Reshaping a minibinder against a Streptomycetaceae ATP-binding protein

The starting design was a 78-residue minibinder that laid its third and fourth helices against an ATP-binding protein from Streptomycetaceae. Its nonpolar side chains met the target's helices and a loop, flanked by salt bridges and hydrogen bonds. All structures and outcomes here were computed rather than measured, and real binding may differ.

Target sequence: MSDHCTAPEPPSPEVVTETAAPPAKAAEARAEAAAFVAALDPPPSPTAVQDLLLLVSELVTNAVRHAGSVTALAFGADEKALYVQVTDPSPDRPRQRVPDMTGAAGGFGWPLILRLARKVTVRNHTGPGKVILATMAR

Starting binder sequence: MLSPEEIQKVINEIVSLVREGKDEEASELFYKEFRKYGYQEKLDVLAKILIKLLEVLDDDDRYKEIQDRLFIALMKDQ

A model of the two together, with the target as the first chain:
């Protein structure tokens, strides 16, 4: 008759859907993000869309610069949140780097990611590398 | 401290300077107007600038160049 869930469930893997091909660069990832949010009903706020495009840009740029590539990109949404999941081949976890003031180390994107996302989690990929899941308000 | 309307006006001016290729002037304006703000407040302003720049710049390398300049300006005096 009825099964009650008495506690909120965390987001699950079925909340996100992978793109058909991993992006080679941030512009491709932004195009995929734009297509994803254009299909949502109701549409996210204009501010959430802008924040998503910047977040995706920084996540993908981070993966390309520090891990060499993105192996998967996925998006999801529920009533309250947007989800971005980026998989890359590096097992090294992200950390805030002290800038060397020339920018040669390329470490400026992570502070933006942490500012834009409500939550960021990093987990090991079942193959090589890691999966970064960023959650932001819809 | 600037009002939200004054902050937006400065953001638009910075974006305009970048579109004109005046990257050093854009970074100096960012530094000058926001040097007395806290790190998180400066980062909020920077994010708004970058969002607008993503809309108007068609080159990821160009975008990355100005992002780096603005971050260096943000970290000045830190």
């Amino acid at each position: 008759m009825s099964d009650h869930c008495t506690a909120p469930e965390p987001p699950s893997p079925e909340v996100v859907t992978e793109t058909a091909a991993p992006p080679a660069k941030a512009a491709e990832a932004r195009a995929e993000a734009a297509a994803f949010v254009a299909a949502l009903d109701p549409p996210p706020s204009p501010t959430a869309v802008q924040d998503l495009l910047l977040l995706v840009s920084e996540l993908v740029t981070n993966a390309v610069r520090h891990a060499g590539s993105v192996t998967a990109l996925a998006f999801g949404a529920d009533e309250k949140a947007l989800y971005v999941q980026v998989t890359d081949p590096s097992p090294d976890r992200p950390r805030q780097r002290v800038p060397d003031m020339t920018g040669a180390a390329g470490g400026f994107g992570w502070p933006l990611i942490l500012r834009l996302a409500r939550k960021v989690t990093v987990r090991n990929h079942t193959g090589p590398g890691k999966v970064i899941l960023a959650t932001m308000a819809r | 401290m600037l009002s939200p309307e004054e902050i937006q006006k400065v953001i638009n001016e910075i974006v305009s300077l970048v579109r004109e290729g005046k990257d050093e002037e854009a970074s100096e304006l960012f530094y000058k107007e926001f040097r007395k703000y806290g790190y998180q407040e400066k980062l909020d302003v920077l994010a708004k600038i970058l969002i607008k720049l993503l809309e108007v710049l068609d080159d990821d390398d160009r975008y990355k160049e100005i992002q780096d300049r603005l971050f260096i300006a943000l970290m000045k005096d830190q």

Round 1 put tyrosine in place of the binder's Leu54, which lay against target Arg30 and Leu54, and glutamate in place of Asp60, which formed a salt bridge with that arginine. Predicted binding was greatly reduced. Glu60 kept the bridge and Tyr54 hydrogen-bonded to target Glu58, but binder Phe71 lost touch with target Leu112. The larger ring may have shifted how the binder sat.

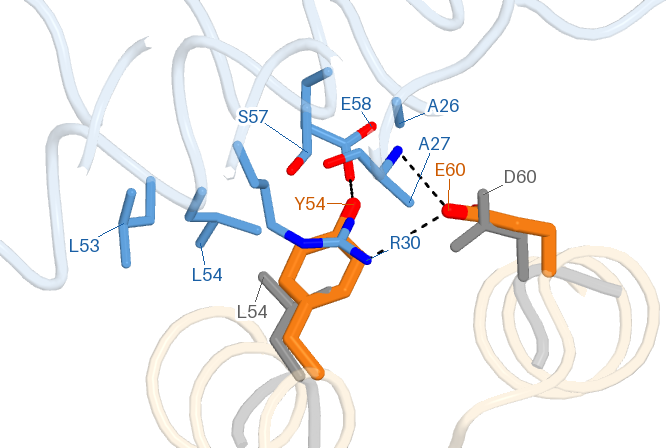
Tyrosine in place of Leu54 and glutamate in place of Asp60 near target Arg30, Leu54 and Glu58, with old side chains gray, new ones orange and target residues blue. Each close-up shows one of several predicted models, with close polar atoms joined by dashes; the description keeps to bonds found in a majority of the models.

Round 2 tried asparagine in place of Asp44, the salt-bridge partner of target Arg115, and leucine in place of Ile51, which touched target Gln50 and Leu54. Computed binding went down sharply. Leu51 kept the same neighbors, while Asn44 offered the arginine only a hydrogen bond. The lost charge was a plausible cause, though neither replacement was tested alone.

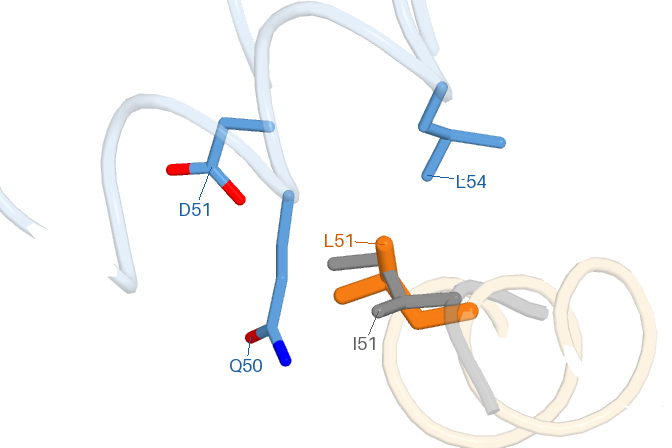
Leucine in place of Ile51, beside target Gln50, Asp51 and Leu54.

In round 3, valine went in place of Leu43, which nestled against target Pro111, Leu112 and Arg115, and methionine in place of Ile72, which met target Met101. The pair was computed to be unfavorable. Met72 additionally reached target Phe108, but Val43 retained only the arginine, suggesting that it was too short for this patch.

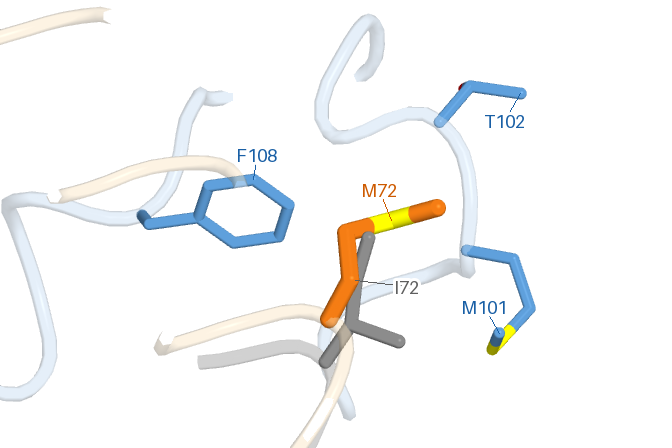
Methionine in place of Ile72, near target Met101, Thr102 and Phe108.

Round 4 introduced arginine in place of Tyr39, which grazed target Gln96 and Pro111, and tyrosine in place of Asp60, the partner of target Arg30. This was predicted to be very damaging. The binder could not be placed reliably, leaving no contacts to interpret. Removing an acid and adding a base may have suited this arginine-bearing surface poorly.

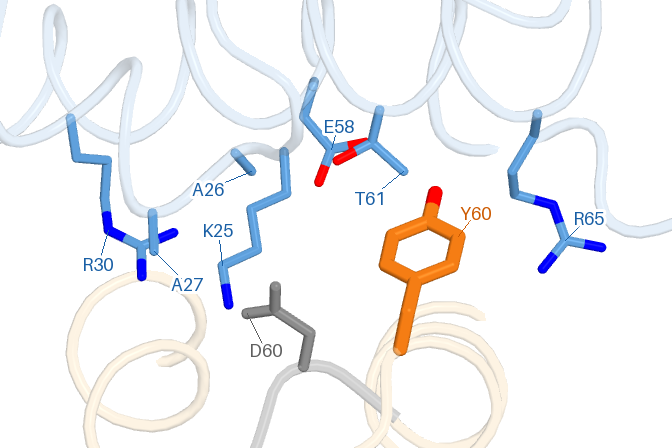
Tyrosine in place of Asp60, with target Ala26, Ala27 and Arg30.

Round 5 put tryptophan in place of both Lys64, which sat against the similarly charged target Arg65, and Phe71, which touched target Phe108 and Leu112. Predicted binding was essentially unchanged, and neither was kept. Trp64 hydrogen-bonded to target Thr61, and Trp71 met target Phe108, Gly109 and Pro111. Binder Asp68 gained a salt bridge to target Arg65 while binder Leu50 left target Leu112, so gains and losses may have canceled.

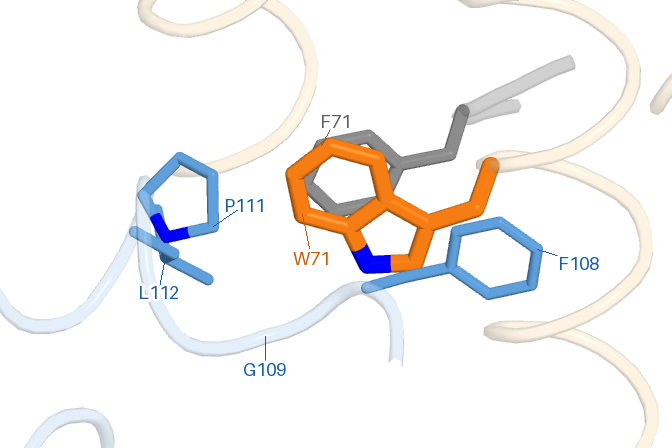
Tryptophan in place of Phe71, among target Phe108, Gly109, Pro111 and Leu112.

Round 6 tested leucine in place of Ala47, which only brushed target Leu54 and Leu112, with alanine in place of Asp68, which rested on target Phe108. Computed binding went down. Leu47 reached target Leu112, Arg115 and Leu116, and Ala68 still touched the phenylalanine. These contacts did not explain the decline, which might reflect leucine's shape or the missing acid.

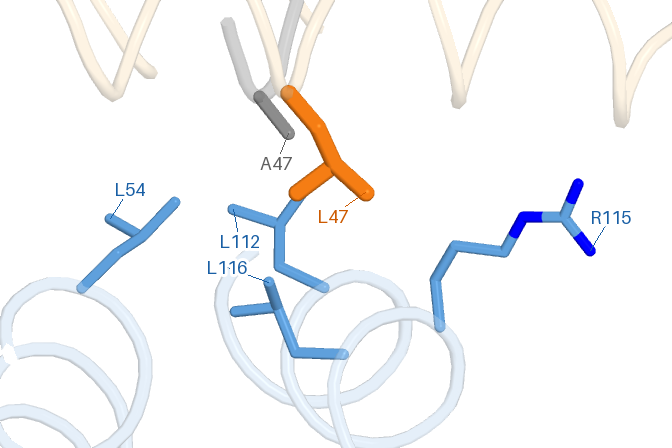
Leucine in place of Ala47, facing target Leu54, Leu112, Arg115 and Leu116.

Round 7 placed glycine in place of the same lightly engaged Ala47, and aspartate in place of Glu55, which hydrogen-bonded to target Gln50. The result was computed to be strongly unfavorable. Gly47 still made little contact, and the shorter Asp55 lost its hold on the target. Glycine's flexibility may also have weakened the helix.

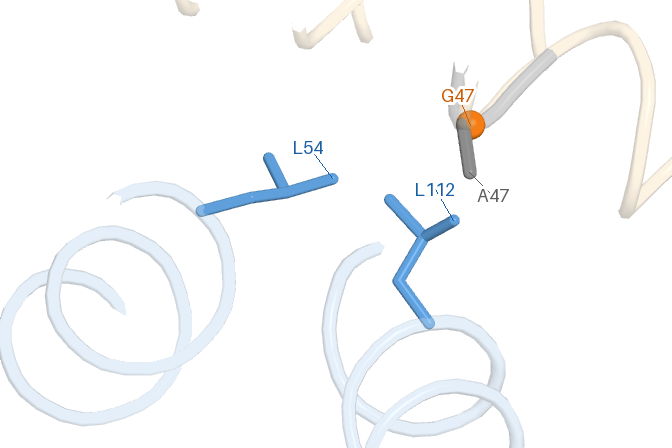
Glycine in place of Ala47, opposite target Leu54 and Leu112.

Round 8 brought valine in place of Asp60, which paired with target Arg30, and lysine in place of Gln67, which hydrogen-bonded to target Glu58. Predicted binding was much reduced. Lys67 formed a salt bridge with that glutamate, but Val60 made no lasting contact. A new charge pair apparently could not stand in for the old one.

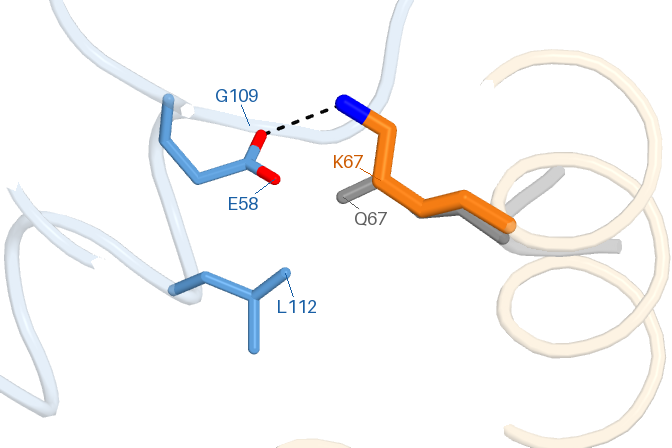
Lysine in place of Gln67, near target Glu58, Gly109 and Leu112.

In round 9, glutamate went in place of Leu43, on target Pro111, Leu112 and Arg115, and proline in place of Gln67, the partner of target Glu58. The combination was predicted to be severely damaging. No dependable bound arrangement emerged. Burying a charge is costly and proline interrupts helical hydrogen bonding, so either could have been responsible.

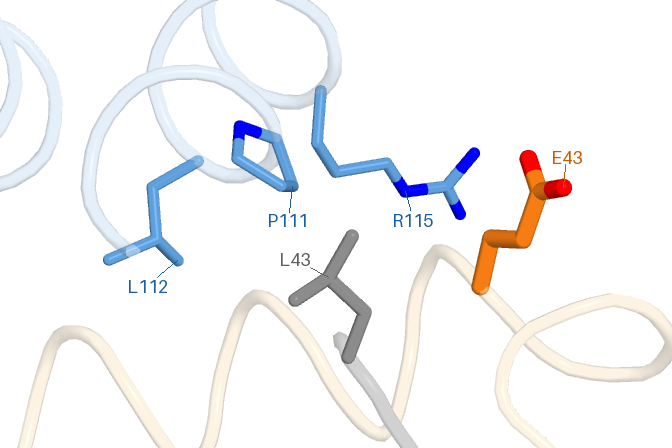
Glutamate in place of Leu43, overlaid on the earlier design's pose beside target Pro111, Leu112 and Arg115.

Round 10 tried phenylalanine in place of Leu50, which touched target Leu54 and Leu112, and tryptophan in place of binder Leu54, which touched target Arg30 and Leu54. Predicted binding was reduced. Both rings kept those neighbors and Trp54 added target Leu53, but among other shifts, binder Tyr63 lost its hydrogen bond to target Glu58. The extra bulk perhaps displaced the adjoining helix.

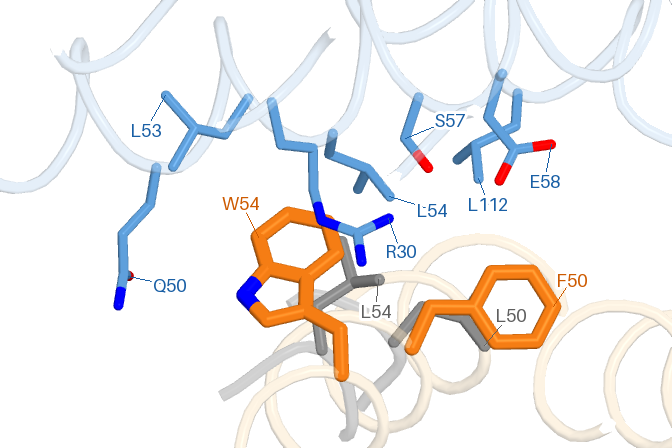
Tryptophan in place of Leu54 and phenylalanine in place of Leu50, with target Arg30, Leu53, Leu54 and Leu112.

Round 11 combined glutamate in place of Asp60, the partner of target Arg30, with glutamine in place of Lys64, which lay against target Arg65. Predicted binding was improved, and this became the best design so far, the base for the next replacements. Glu60 preserved the salt bridge, while Gln64 only skimmed target Thr61 and Arg65. Relief of repulsion between positive charges probably helped, although the longer acid may have contributed. Its presence here also pointed to Tyr54 as the likelier problem in round 1.

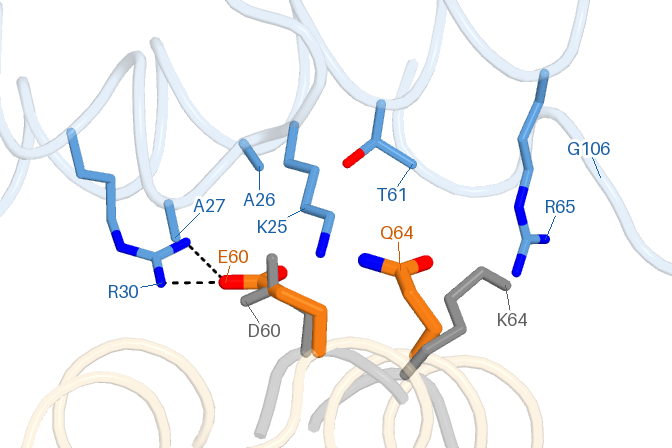
Glutamine in place of Lys64 and glutamate in place of Asp60, with target Arg30, Thr61 and Arg65.

Round 12 put valine in place of both Tyr39, now hydrogen-bonded to target Gln96, and Phe71, now against target Phe108, Pro111 and Leu112. Computed binding went down. Val39 made no consistent contact and Val71 kept only the phenylalanine, while contacts with target Gln50 and Pro99 disappeared elsewhere. The small side chains likely left too much surface uncovered.

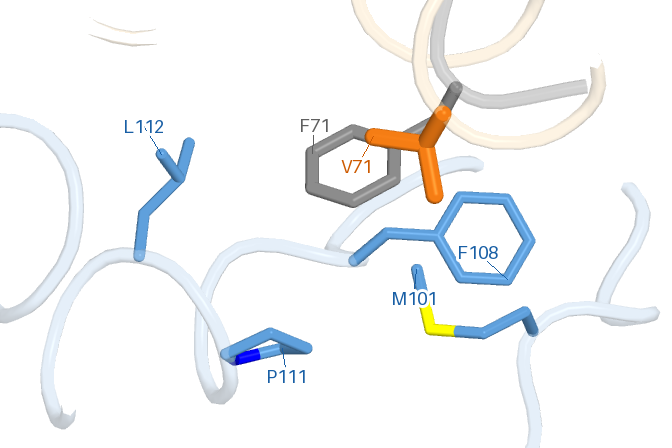
Valine in place of Phe71, near target Met101, Phe108, Pro111 and Leu112.

Round 13 tested arginine in place of binder Leu54, which leaned on target Arg30 and Leu54, and alanine in place of Ile72, by now only grazing target Pro99 and Met101. The pair was computed to be highly unfavorable. Ala72 remained marginal, whereas Arg54 lost the target leucine and sat against target Arg30, where repulsion was a likely penalty.

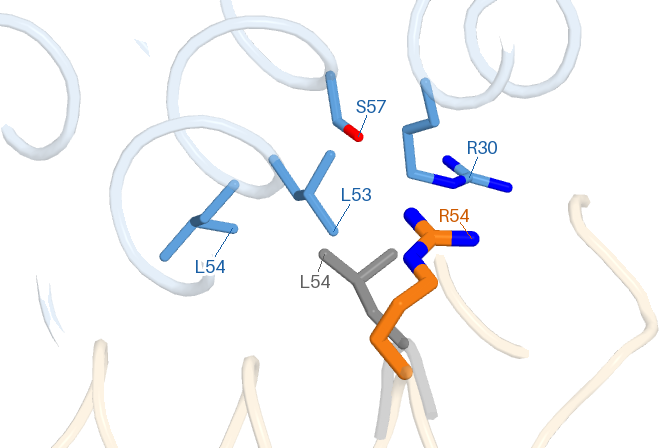
Arginine in place of Leu54, beside target Arg30, Leu53, Leu54 and Ser57.

In round 14, phenylalanine went in place of Tyr39, the hydrogen-bond partner of target Gln96, and serine in place of Gln64, loosely beside target Thr61 and Arg65. The replacements were predicted to be tolerated, with no clear gain, and were not kept. Phe39 rested on target Pro111 and Ser64 hydrogen-bonded to target Arg65, suggesting some latitude at both positions.

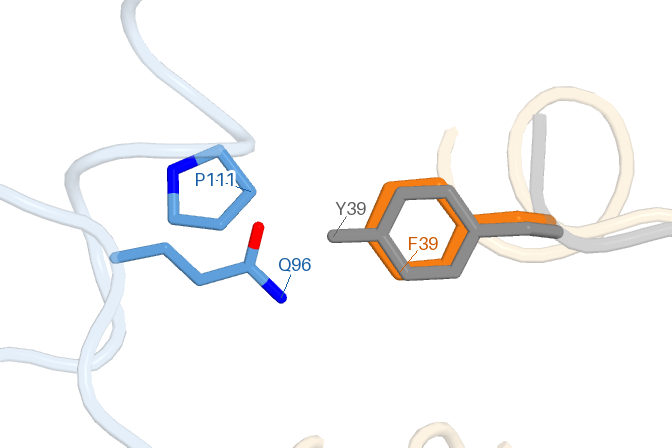
Phenylalanine in place of Tyr39, with target Gln96 and Pro111.

Round 15 introduced phenylalanine in place of Gln40, then in faint contact with target Arg115, and arginine in place of Lys76, which had no regular target partner. Computed binding went up, and both entered the best design so far. Phe40 lay against target Arg115, while Arg76 stayed unengaged. Aromatic rings pair well with arginine's flat, charged end, making Phe40 the likelier contributor, though it was not isolated.

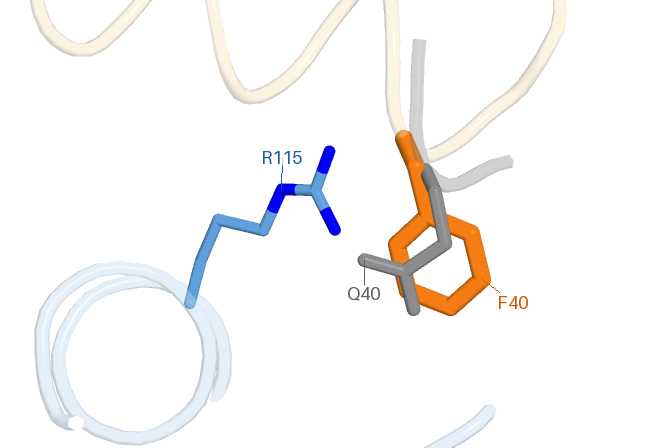
Phenylalanine in place of Gln40, beside target Arg115.

Round 16 tried phenylalanine in place of Leu43, still against target Pro111, Leu112 and Arg115, and glutamine in place of Met75, which then had no stable contact. Predicted binding was sharply reduced. Phe43 had the same neighbors and Gln75 had none, so the contacts offered no explanation. The rigid ring may have fitted poorly.

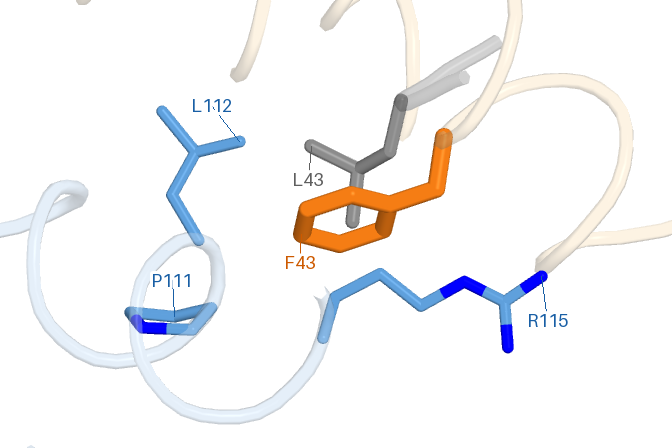
Phenylalanine in place of Leu43, among target Pro111, Leu112 and Arg115.

Round 17 put isoleucine in place of Ala47, which scarcely reached target Leu54 and Leu112, and histidine in place of Gln67, hydrogen-bonded to target Glu58. This was predicted to be advantageous, and both were carried forward. Ile47 engaged target Leu54, Leu112, Arg115 and Leu116. His67 both hydrogen-bonded to and pressed against target Glu58, although binder Tyr63 lost its bond there. Isoleucine may have filled a gap, reaching target Leu54 as leucine had not in round 6, but the accompanying replacements differed, so the credit could not be divided.

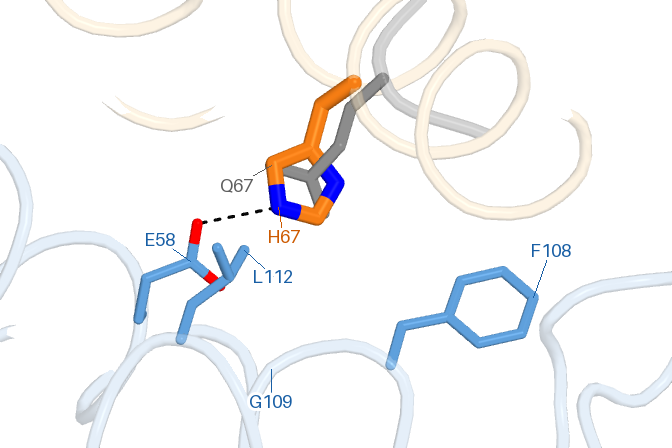
Histidine in place of Gln67, near target Glu58, Phe108, Gly109 and Leu112.

Round 18 returned glutamine in place of Phe40, which lay on target Arg115, and put leucine in place of Met75, now touching target Pro99. Predicted binding was about unchanged, and the best design so far stood. Gln40 rested against and hydrogen-bonded to the arginine, while Leu75 met target Pro99, Met101 and Phe108. Either the ring was dispensable or added packing offset its loss.

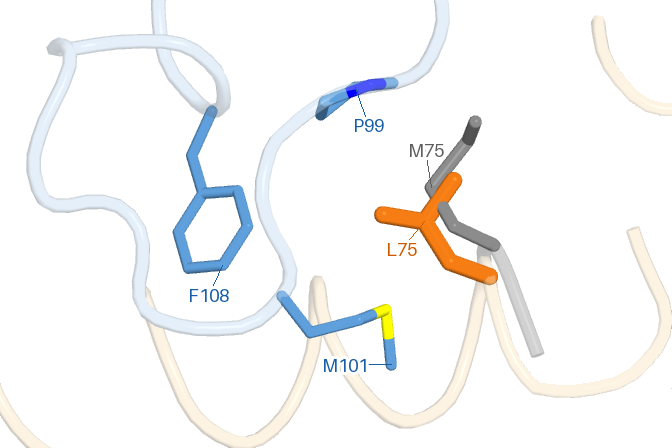
Leucine in place of Met75, with target Pro99, Met101 and Phe108.

The best design overall came from round 17 and carried Phe40, Ile47, Glu60, Gln64, His67 and Arg76. Its predicted binding was greatly improved over the start, and its interface was modeled with confidence.

Final binder sequence: MLSPEEIQKVINEIVSLVREGKDEEASELFYKEFRKYGYFEKLDVLIKILIKLLEVLDDEDRYQEIHDRLFIALMRDQ

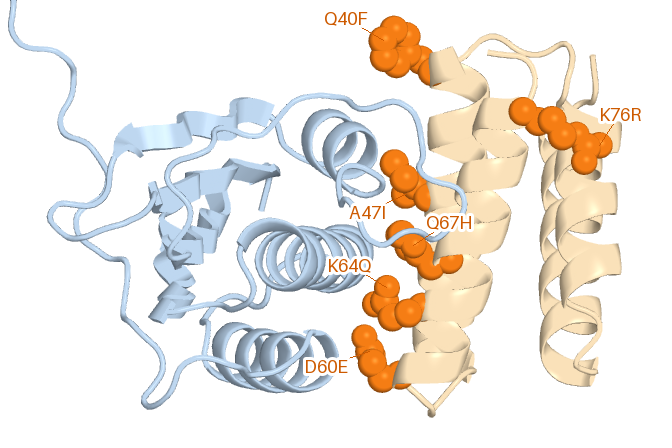
The final complex, with the target pale blue, the binder pale orange and side chains that differ from the start as orange spheres.

Against this target, the predictions favored an aliphatic core of binder Leu43, Ile47, Leu50, Ile51 and Leu54 over the patch around target Leu54 and Leu112. They also favored a large aromatic residue at binder position 71, against target Phe108 and Pro111. Around this core they preferred acids at binder positions 44 and 60, facing target Arg115 and Arg30, and retained Glu55 and Asp68, facing target Gln50 and Arg65. Histidine at binder position 67 suited target Glu58, position 64 did well uncharged, and position 40 accepted phenylalanine or glutamine against target Arg115.

Because replacements came in pairs, the cautions about single positions are inferences. The predictions disfavored removing those acids, placing positive charge beside target Arg30 or Arg65, exchanging binder Leu43 for a smaller, aromatic or charged residue, putting large rings at binder position 54, and introducing glycine or proline into the contact helices.